Side-chain swaps in a minibinder designed against peptide deformylase

The target was bacterial peptide deformylase.

Target sequence: MAVREVLVYPDPVLKEISEDVTELNDKIKQVIEDLKDTMESSSHSVGIAAPQIGELYRIIAIDPGKNPKCGQSHGRQIMINPVILKWEGITPFREGCMSVPDYTGNVNRARKILVQYMDENLEEKVIETEGFEAILIQHESDHLDGVLFIDRVISRRTDLFRRKKYK

Starting binder sequence, 78 residues: MSNEEILEIVRLFADVIFKIKIYGRLVRESKKRGLSRHDYYVEQYELDKRIYREQVAEVVAKMNEDDRRRFLKMLRKL

Computed backbone of the complex, before any changes:
């Protein structure tokens, strides 16, 4: 159980496809706990994906309620092998990421999604969600496919914003 | 149309072209590795290619032959 170093673009691990989890062994349990510890160590982090701590497994952790502008959500969750089954609508959102500390960017995401995943006990769940939680799940799920939010901006000139020294 | 005007239209395709490149890679890698998500990536890849082709056809239909030739040439460089 540890707070892990968060890998930063352009680390090549961030571009790798993560593997499906097929059993809940000691390694997977450790990765889950490390994700929780790492997310909680940052007051601003509302989500993290396993590849961001160098673990190429399809596991994400989210805590959408840490964002005071979050509407309804399903609270803090671990999602294993998440699959977005359905998308509805398009909503712009200005995204940031611990793995891309120098930029934020405007990204279009589905406003509403239906997602299938396994919980920490490898029990299947299906939820429908919208708004900030939906955006967060899409953002974190992209990490599992080696996709960063900066890969999705329409125009880097107009939709990607360099952070000055973080204040 | 000027080259600059054509280029502005071409830039509207940058997002979908980028998505095609991403999903093209994911299709190839998932097949090589035998990943169960391969079918999902194929669906996304085919969808983005269809959107691209439809949008190109709509744009080309409104262009004369010279504009069309320059547009398609510039588009292939993205």
């Amino acid at each position: 159980m540890a707070v892990r170093e968060v890998l930063v673009y352009p680390d090549p691990v961030l571009k790798e496809i993560s593997e499906d989890v097929t059993e809940l062994n000691d390694k997977i349990k450790q990765v889950i706990e490390d994700l929780k510890d790492t997310m909680e160590s940052s007051s601003h982090s509302v989500g993290i994906a396993a590849p961001q701590i160098g673990e190429l497994y399809r596991i994400i952790a989210i805590d959408p309620g840490k964002n005071p502008k979050c509407g309804q959500s399903h609270g803090r969750q671990i999602m294993i092998n998440p699959v977005i089954l359905k998308w509805e609508g398009i909503t712009p959102f200005r995204e940031g990421c611990m793995s891309v500390p120098d930029y934020t960017g405007n990204v279009n995401r589905a406003r509403k999604i239906l997602v299938q995943y396994m919980d920490e006990n490898l029990e299947e769940k299906v939820i429908e969600t919208e708004g900030f939680e939906a955006i967060l799940i899409q953002h974190e799920s992209d990490h599992l496919d080696g996709v960063l939010f900066i890969d999705r901006v329409i125009s880097r000139r107009t939709d990607l914003f360099r952070r000055k020294k973080y204040k | 149309m000027s080259n600059e005007e054509i280029l502005e239209i071409v830039r509207l395709f940058a997002d979908v072209i980028f998505k095609i490149k991403i999903y093209g890679r994911l299709v190839r890698e998932s097949k090589k590795r035998g990943l169960s998500r391969h079918d999902y990536y194929v669906e996304q890849y085919e969808l983005d290619k269809r959107i691209y082709r439809e949008q190109v056809a709509e744009v080309v239909a409104k262009m004369n032959e010279d504009d069309r030739r320059r547009f398609l040439k510039m588009l292939r460089k993205l």

All structures and effects on binding described here were computational predictions, and none was measured.

(1) The first candidate combined two swaps in the binder's second helix, R to A at position 37 and Y to R at position 40. Neither original residue had assignable contacts, because the starting design could not be placed reliably on the target. As a variant of that design, the candidate was predicted to be a weaker binder. Its placement was also uncertain, and the effects of the two swaps could not be separated.

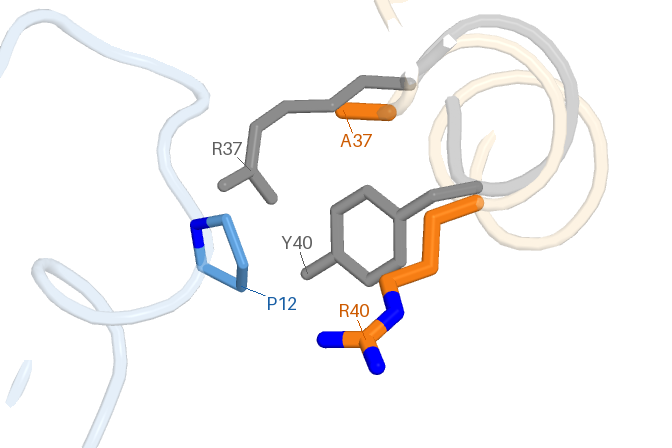
The R37A and Y40R swaps near target P12, with the old binder overlaid on the new pose, old side chains in gray, new ones in orange and target residues in blue. Throughout, dashed lines are the polar contacts of just the one model drawn; a bond that most other predictions lack is treated as absent in the text.

(2) The binder's first helix received L to Q at position 26, replacing a hydrophobic side chain of unknown contacts with a polar amide. The computed call was that binding went down. No dependable pose emerged to explain the decline, and the leucine was kept.

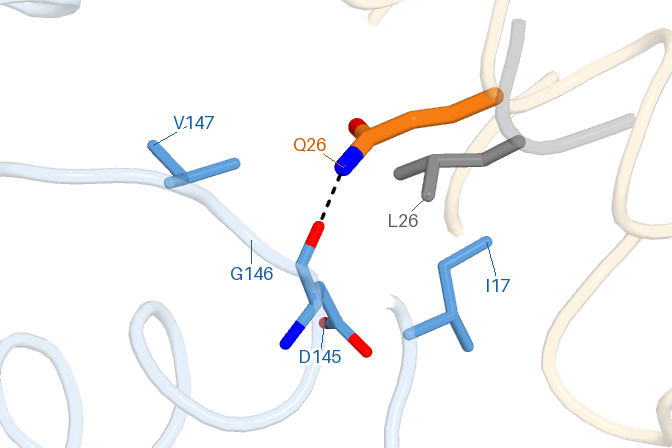
The L26Q swap with target I17, D145, G146 and V147.

(3) Y to R at position 41 exchanged an aromatic ring in the second helix, also without defined partners, for a flexible positive side chain. The modelled interface was plausibly less stable afterwards. The binder's location remained unresolved, so no particular interaction could be held responsible, and the swap was dropped.

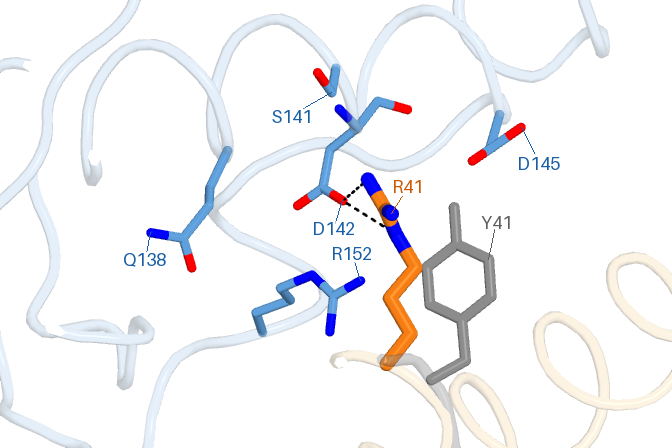
The Y41R swap with target Q138, S141, D142, D145 and R152, the old binder overlaid on the new pose.

(4) This candidate paired D to E at position 15, in the first helix, with R to K at position 37, in the second. Neither old residue had established contacts. The variant was expected to bind less tightly than the best design so far, which was still the starting sequence. Both swaps preserved charge while altering side-chain reach or shape, but without a trustworthy pose neither could be singled out.

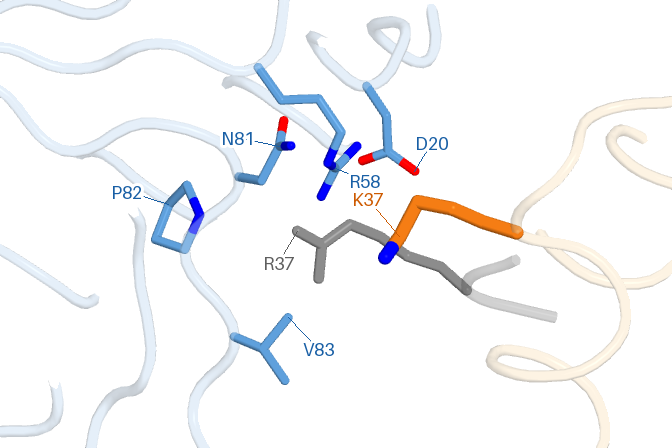
The R37K swap with target D20, R58, N81, P82 and V83.

(5) L to T at position 26 put a small, branched, hydroxyl-bearing residue in place of the leucine, whose partners remained unknown. The candidate was predicted to be a weaker binder and again lacked a settled pose. Since glutamine had also fared worse here, a preference for leucine was a reasonable inference, although no contacts were available to support it.

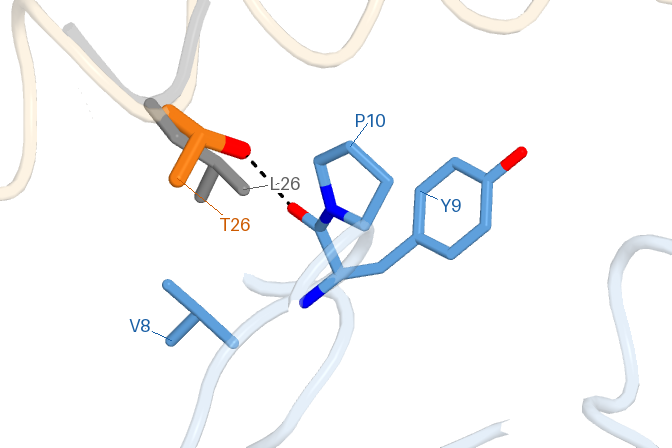
The L26T swap with target V8, Y9 and P10, the old binder overlaid on the new pose.

(6) R to F at position 37 replaced the arginine, still without assigned contacts, with an uncharged aromatic ring. Predicted binding went down, and the placement stayed uncertain. Because this swap was made alone, it showed that the model preferred arginine to phenylalanine here, though not why.

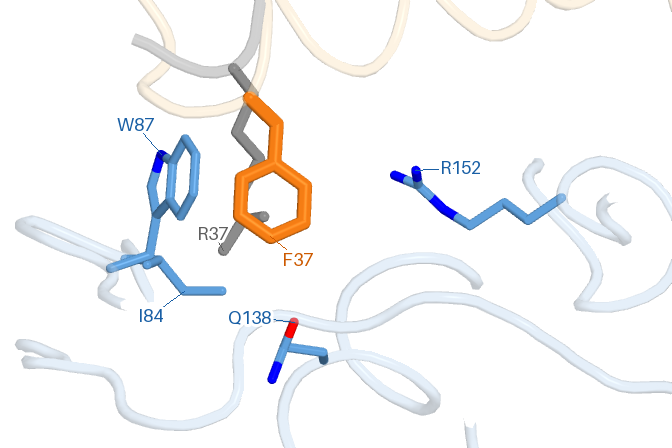
The R37F swap with target I84, W87, Q138 and R152, the old binder overlaid on the new pose.

(7) Two swaps were made in the first helix, Y to R at position 23 and E to S at position 29, both at residues with undetermined contacts. Together they raised the binder's net charge. The computed interface was plausibly less stable than before. No reliable pose showed which swap mattered, and neither was retained.

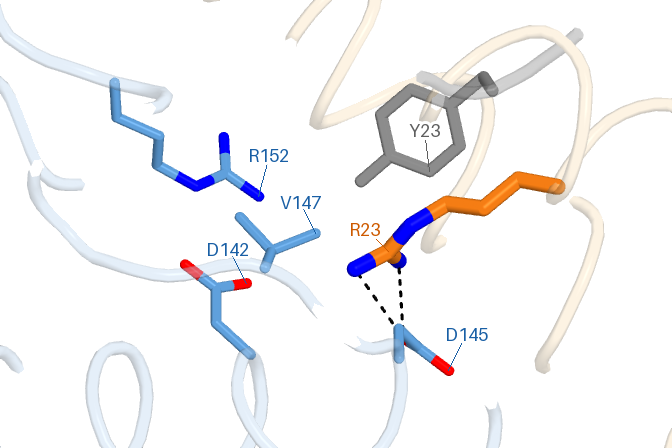
The Y23R swap with target D142, D145, V147 and R152.

(8) E to I at position 29 substituted a branched hydrocarbon side chain for a glutamate with no identified partner. This variant was expected to hold the target less tightly than the best design so far. It found no definite site, leaving the result structurally unexplained.

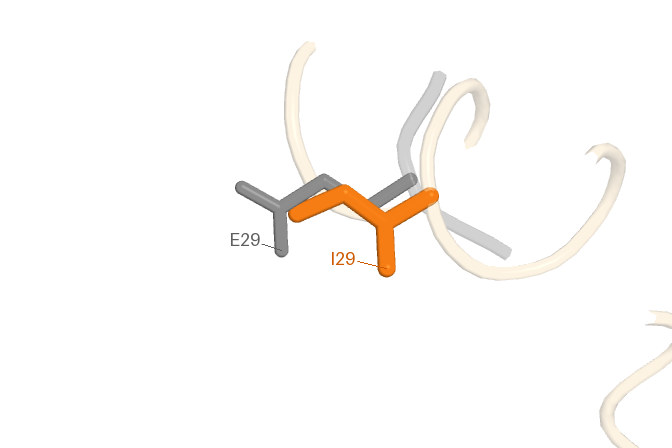
The E29I swap, the old binder overlaid on the new pose, with no target residue near enough to be drawn.

(9) R to N at position 25 replaced a long positive side chain in the first helix, likewise of unknown contacts, with a short neutral one. The candidate was predicted to be a weaker binder. Its pose was too uncertain to suggest a cause, and the starting sequence remained the best design so far.

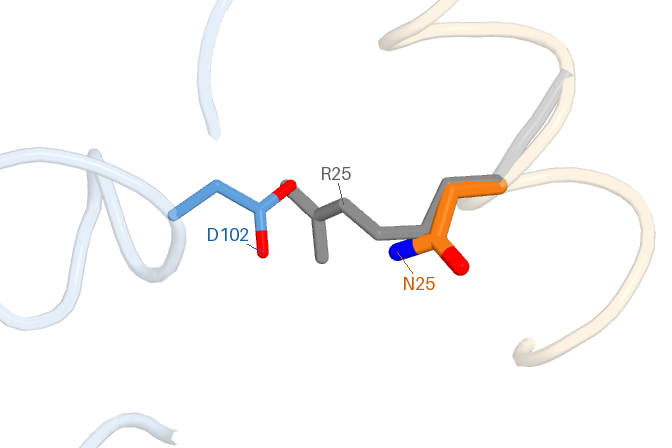
The R25N swap with target D102, the old binder overlaid on the new pose.

(10) D to A at position 48 exchanged an aspartate in the second helix, with no assignable contacts, for a small neutral residue. Predicted binding went up by a large margin, and the candidate became the best design so far. The binder now adopted a defined pose, in which its A48 grazed target W87. So light a contact seemed unlikely to explain the gain. More plausibly, the swap removed a charge that was costly to bury beside the tryptophan ring, and alanine's greater helix propensity may also have helped.

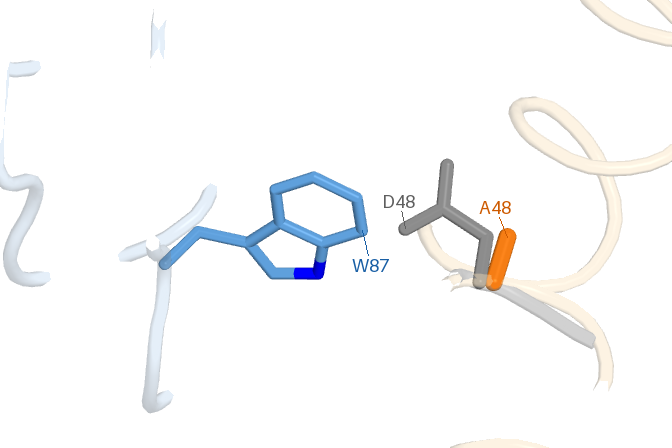
The D48A swap with target W87, the old binder overlaid on the new pose.

(11) The next candidate added E to Y at position 8, in the first helix, and L to Q at position 78, the binder's last residue. Binder E8 had made no persistent contact, while L78 had only brushed target I154. The modelled interface was plausibly more stable, and both swaps were carried forward.

The new Y8 lay against target loop residues G89 and I90, and Q78 rested on target I154. Binder R11 gave up target I154 and a salt bridge with target D159 for contacts with target I90, P92 and N108, while binder A14 also left I154. A flat aromatic ring suits the exposed backbone of a glycine and a neighboring isoleucine, which may have helped, but neither swap was tested alone.

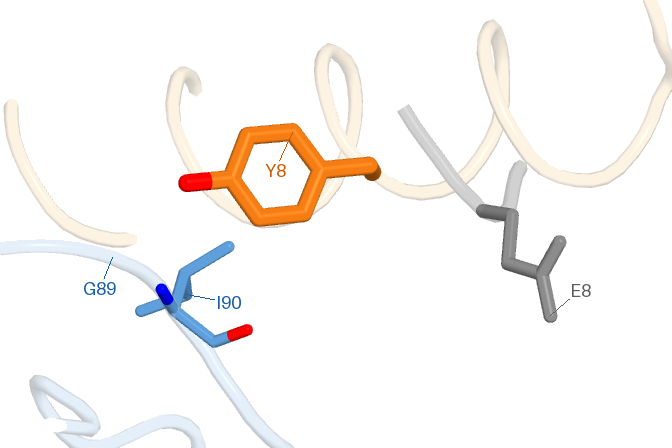
The E8Y swap with target G89 and I90, the old binder overlaid on the new pose.

(12) L to I at position 26 changed the branching of a side chain that now lay against target I17 and D145. The variant was expected to bind far less tightly than the best design so far and was discarded. The isoleucine retained target I17 but lost D145. In the binder's second helix, Q44 lost its hydrogen bond to the backbone of target I84, and L47 and A48 both lost contact with target W87. Branching closer to the backbone may have disturbed how the two helices were seated. With glutamine and threonine also disfavored earlier, the position appeared to need leucine's shape as well as its hydrophobicity.

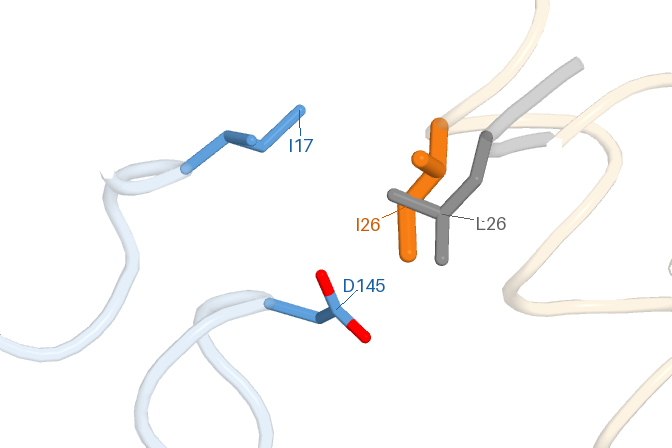
The L26I swap with target I17 and D145.

(13) Y to V at position 40 shortened a second-helix side chain that had rested on V83, in a target strand. The candidate was predicted to be a much stronger binder and became the best design so far. The valine kept the contact with target V83. Elsewhere, binder A48 lost touch with target W87, and binder K19 came close to the similarly charged target R152. These changes did not account for the gain. A compact hydrophobic residue may simply have fitted against the strand better than a bulky one, a reading compatible with the earlier arginine, although that was tested with a second swap and without a reliable pose.

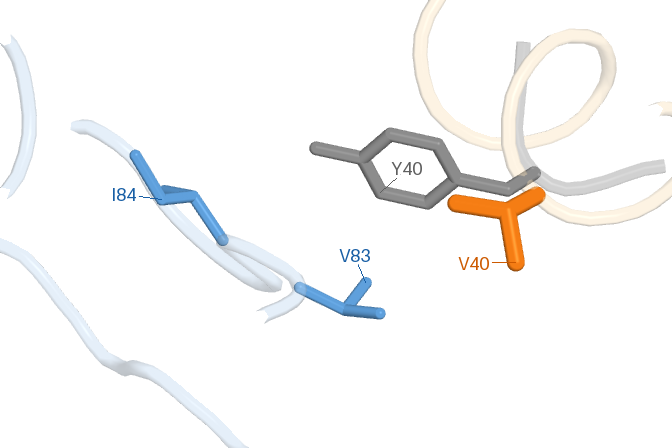
The Y40V swap with target V83 and I84.

(14) This candidate combined F to L at position 18 with K to R at position 19, both in the first helix. Binder F18 had contacted target V147, D151 and R152, while K19 had lain against target W87 and near the positive charge of R152. The computed call was that binding went down, and neither swap was kept.

Of the phenylalanine's partners, the leucine retained only target R152, whereas the arginine had the same neighbors as the lysine. Binder I22 gained target V147 and R152, binder L12 moved from target I90 to W87, and binder R11 lost target I90 and N108. Losing the broad ring may have let the helix shift, though a contribution from the arginine could not be excluded.

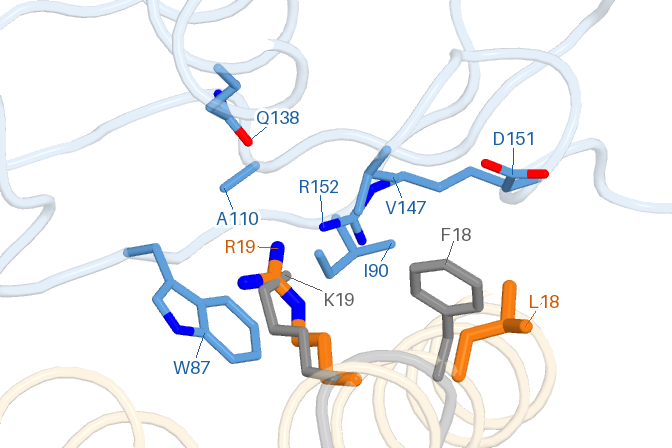
The F18L and K19R swaps with target W87, I90, V147, D151 and R152 among the residues drawn.

(15) K to E at position 19 reversed the charge of the binder residue lying against target W87 and close to target R152. The modelled interface was plausibly far less stable, and the swap was rejected. The glutamate formed a salt bridge with target R152 but no longer touched W87, and binder Y23 and L47 lost that tryptophan too. Covering W87, which lysine's long hydrocarbon stem could help to do, apparently mattered more than pairing the charges. Arginine had likewise kept that contact, although its own effect was never isolated.

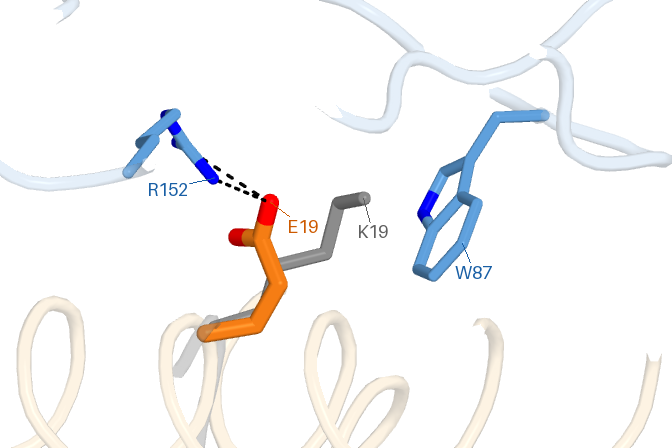
The K19E swap with target W87 and R152.

The best design overall was candidate 13, carrying E8Y, Y40V, D48A and L78Q. It had a confidently modelled interface and was predicted to bind far better than the starting design.

Final binder sequence: MSNEEILYIVRLFADVIFKIKIYGRLVRESKKRGLSRHDVYVEQYELAKRIYREQVAEVVAKMNEDDRRRFLKMLRKQ

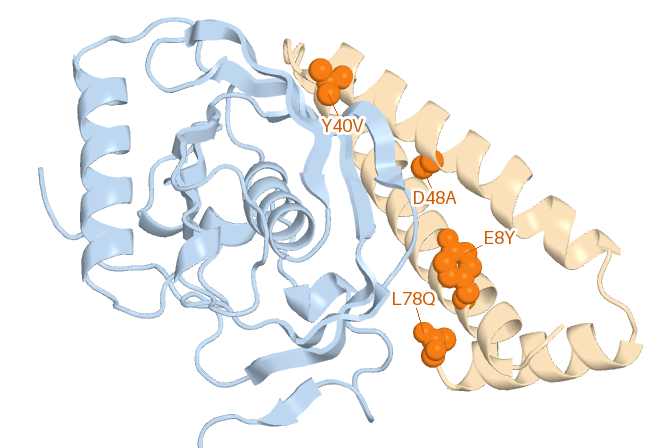
The whole final complex, with the target in pale blue, the binder in pale orange and side chains that differ from the start as orange spheres.

The predictions favored a binder that covered target W87, here with K19, Y23, Q44, L47 and I51, and placed a small neutral residue nearby at position 48. They also favored leucine at binder position 26 against target I17 and D145, and compact valine at position 40 against target V83. Aromatic rings at binder position 8, over target G89 and I90, and position 18, over target V147, D151 and R152, were supported only by paired swaps, as was glutamine at position 78 beside target I154.

Polar contacts completed the modelled interface. Binder D15 and R37 formed salt bridges with target R152 and D20, respectively. Binder S36 hydrogen-bonded to target D20, binder Y41 to target R58 and D145, and binder Q44 to the backbone of target I84. The predictions disfavored acidic residues at binder positions 19 and 48, polar or differently branched replacements at 26, and bulky tyrosine at 40. Like charges near target R152 and R58 were tolerated, and the predictions favored keeping W87 covered over gaining a salt bridge at its expense.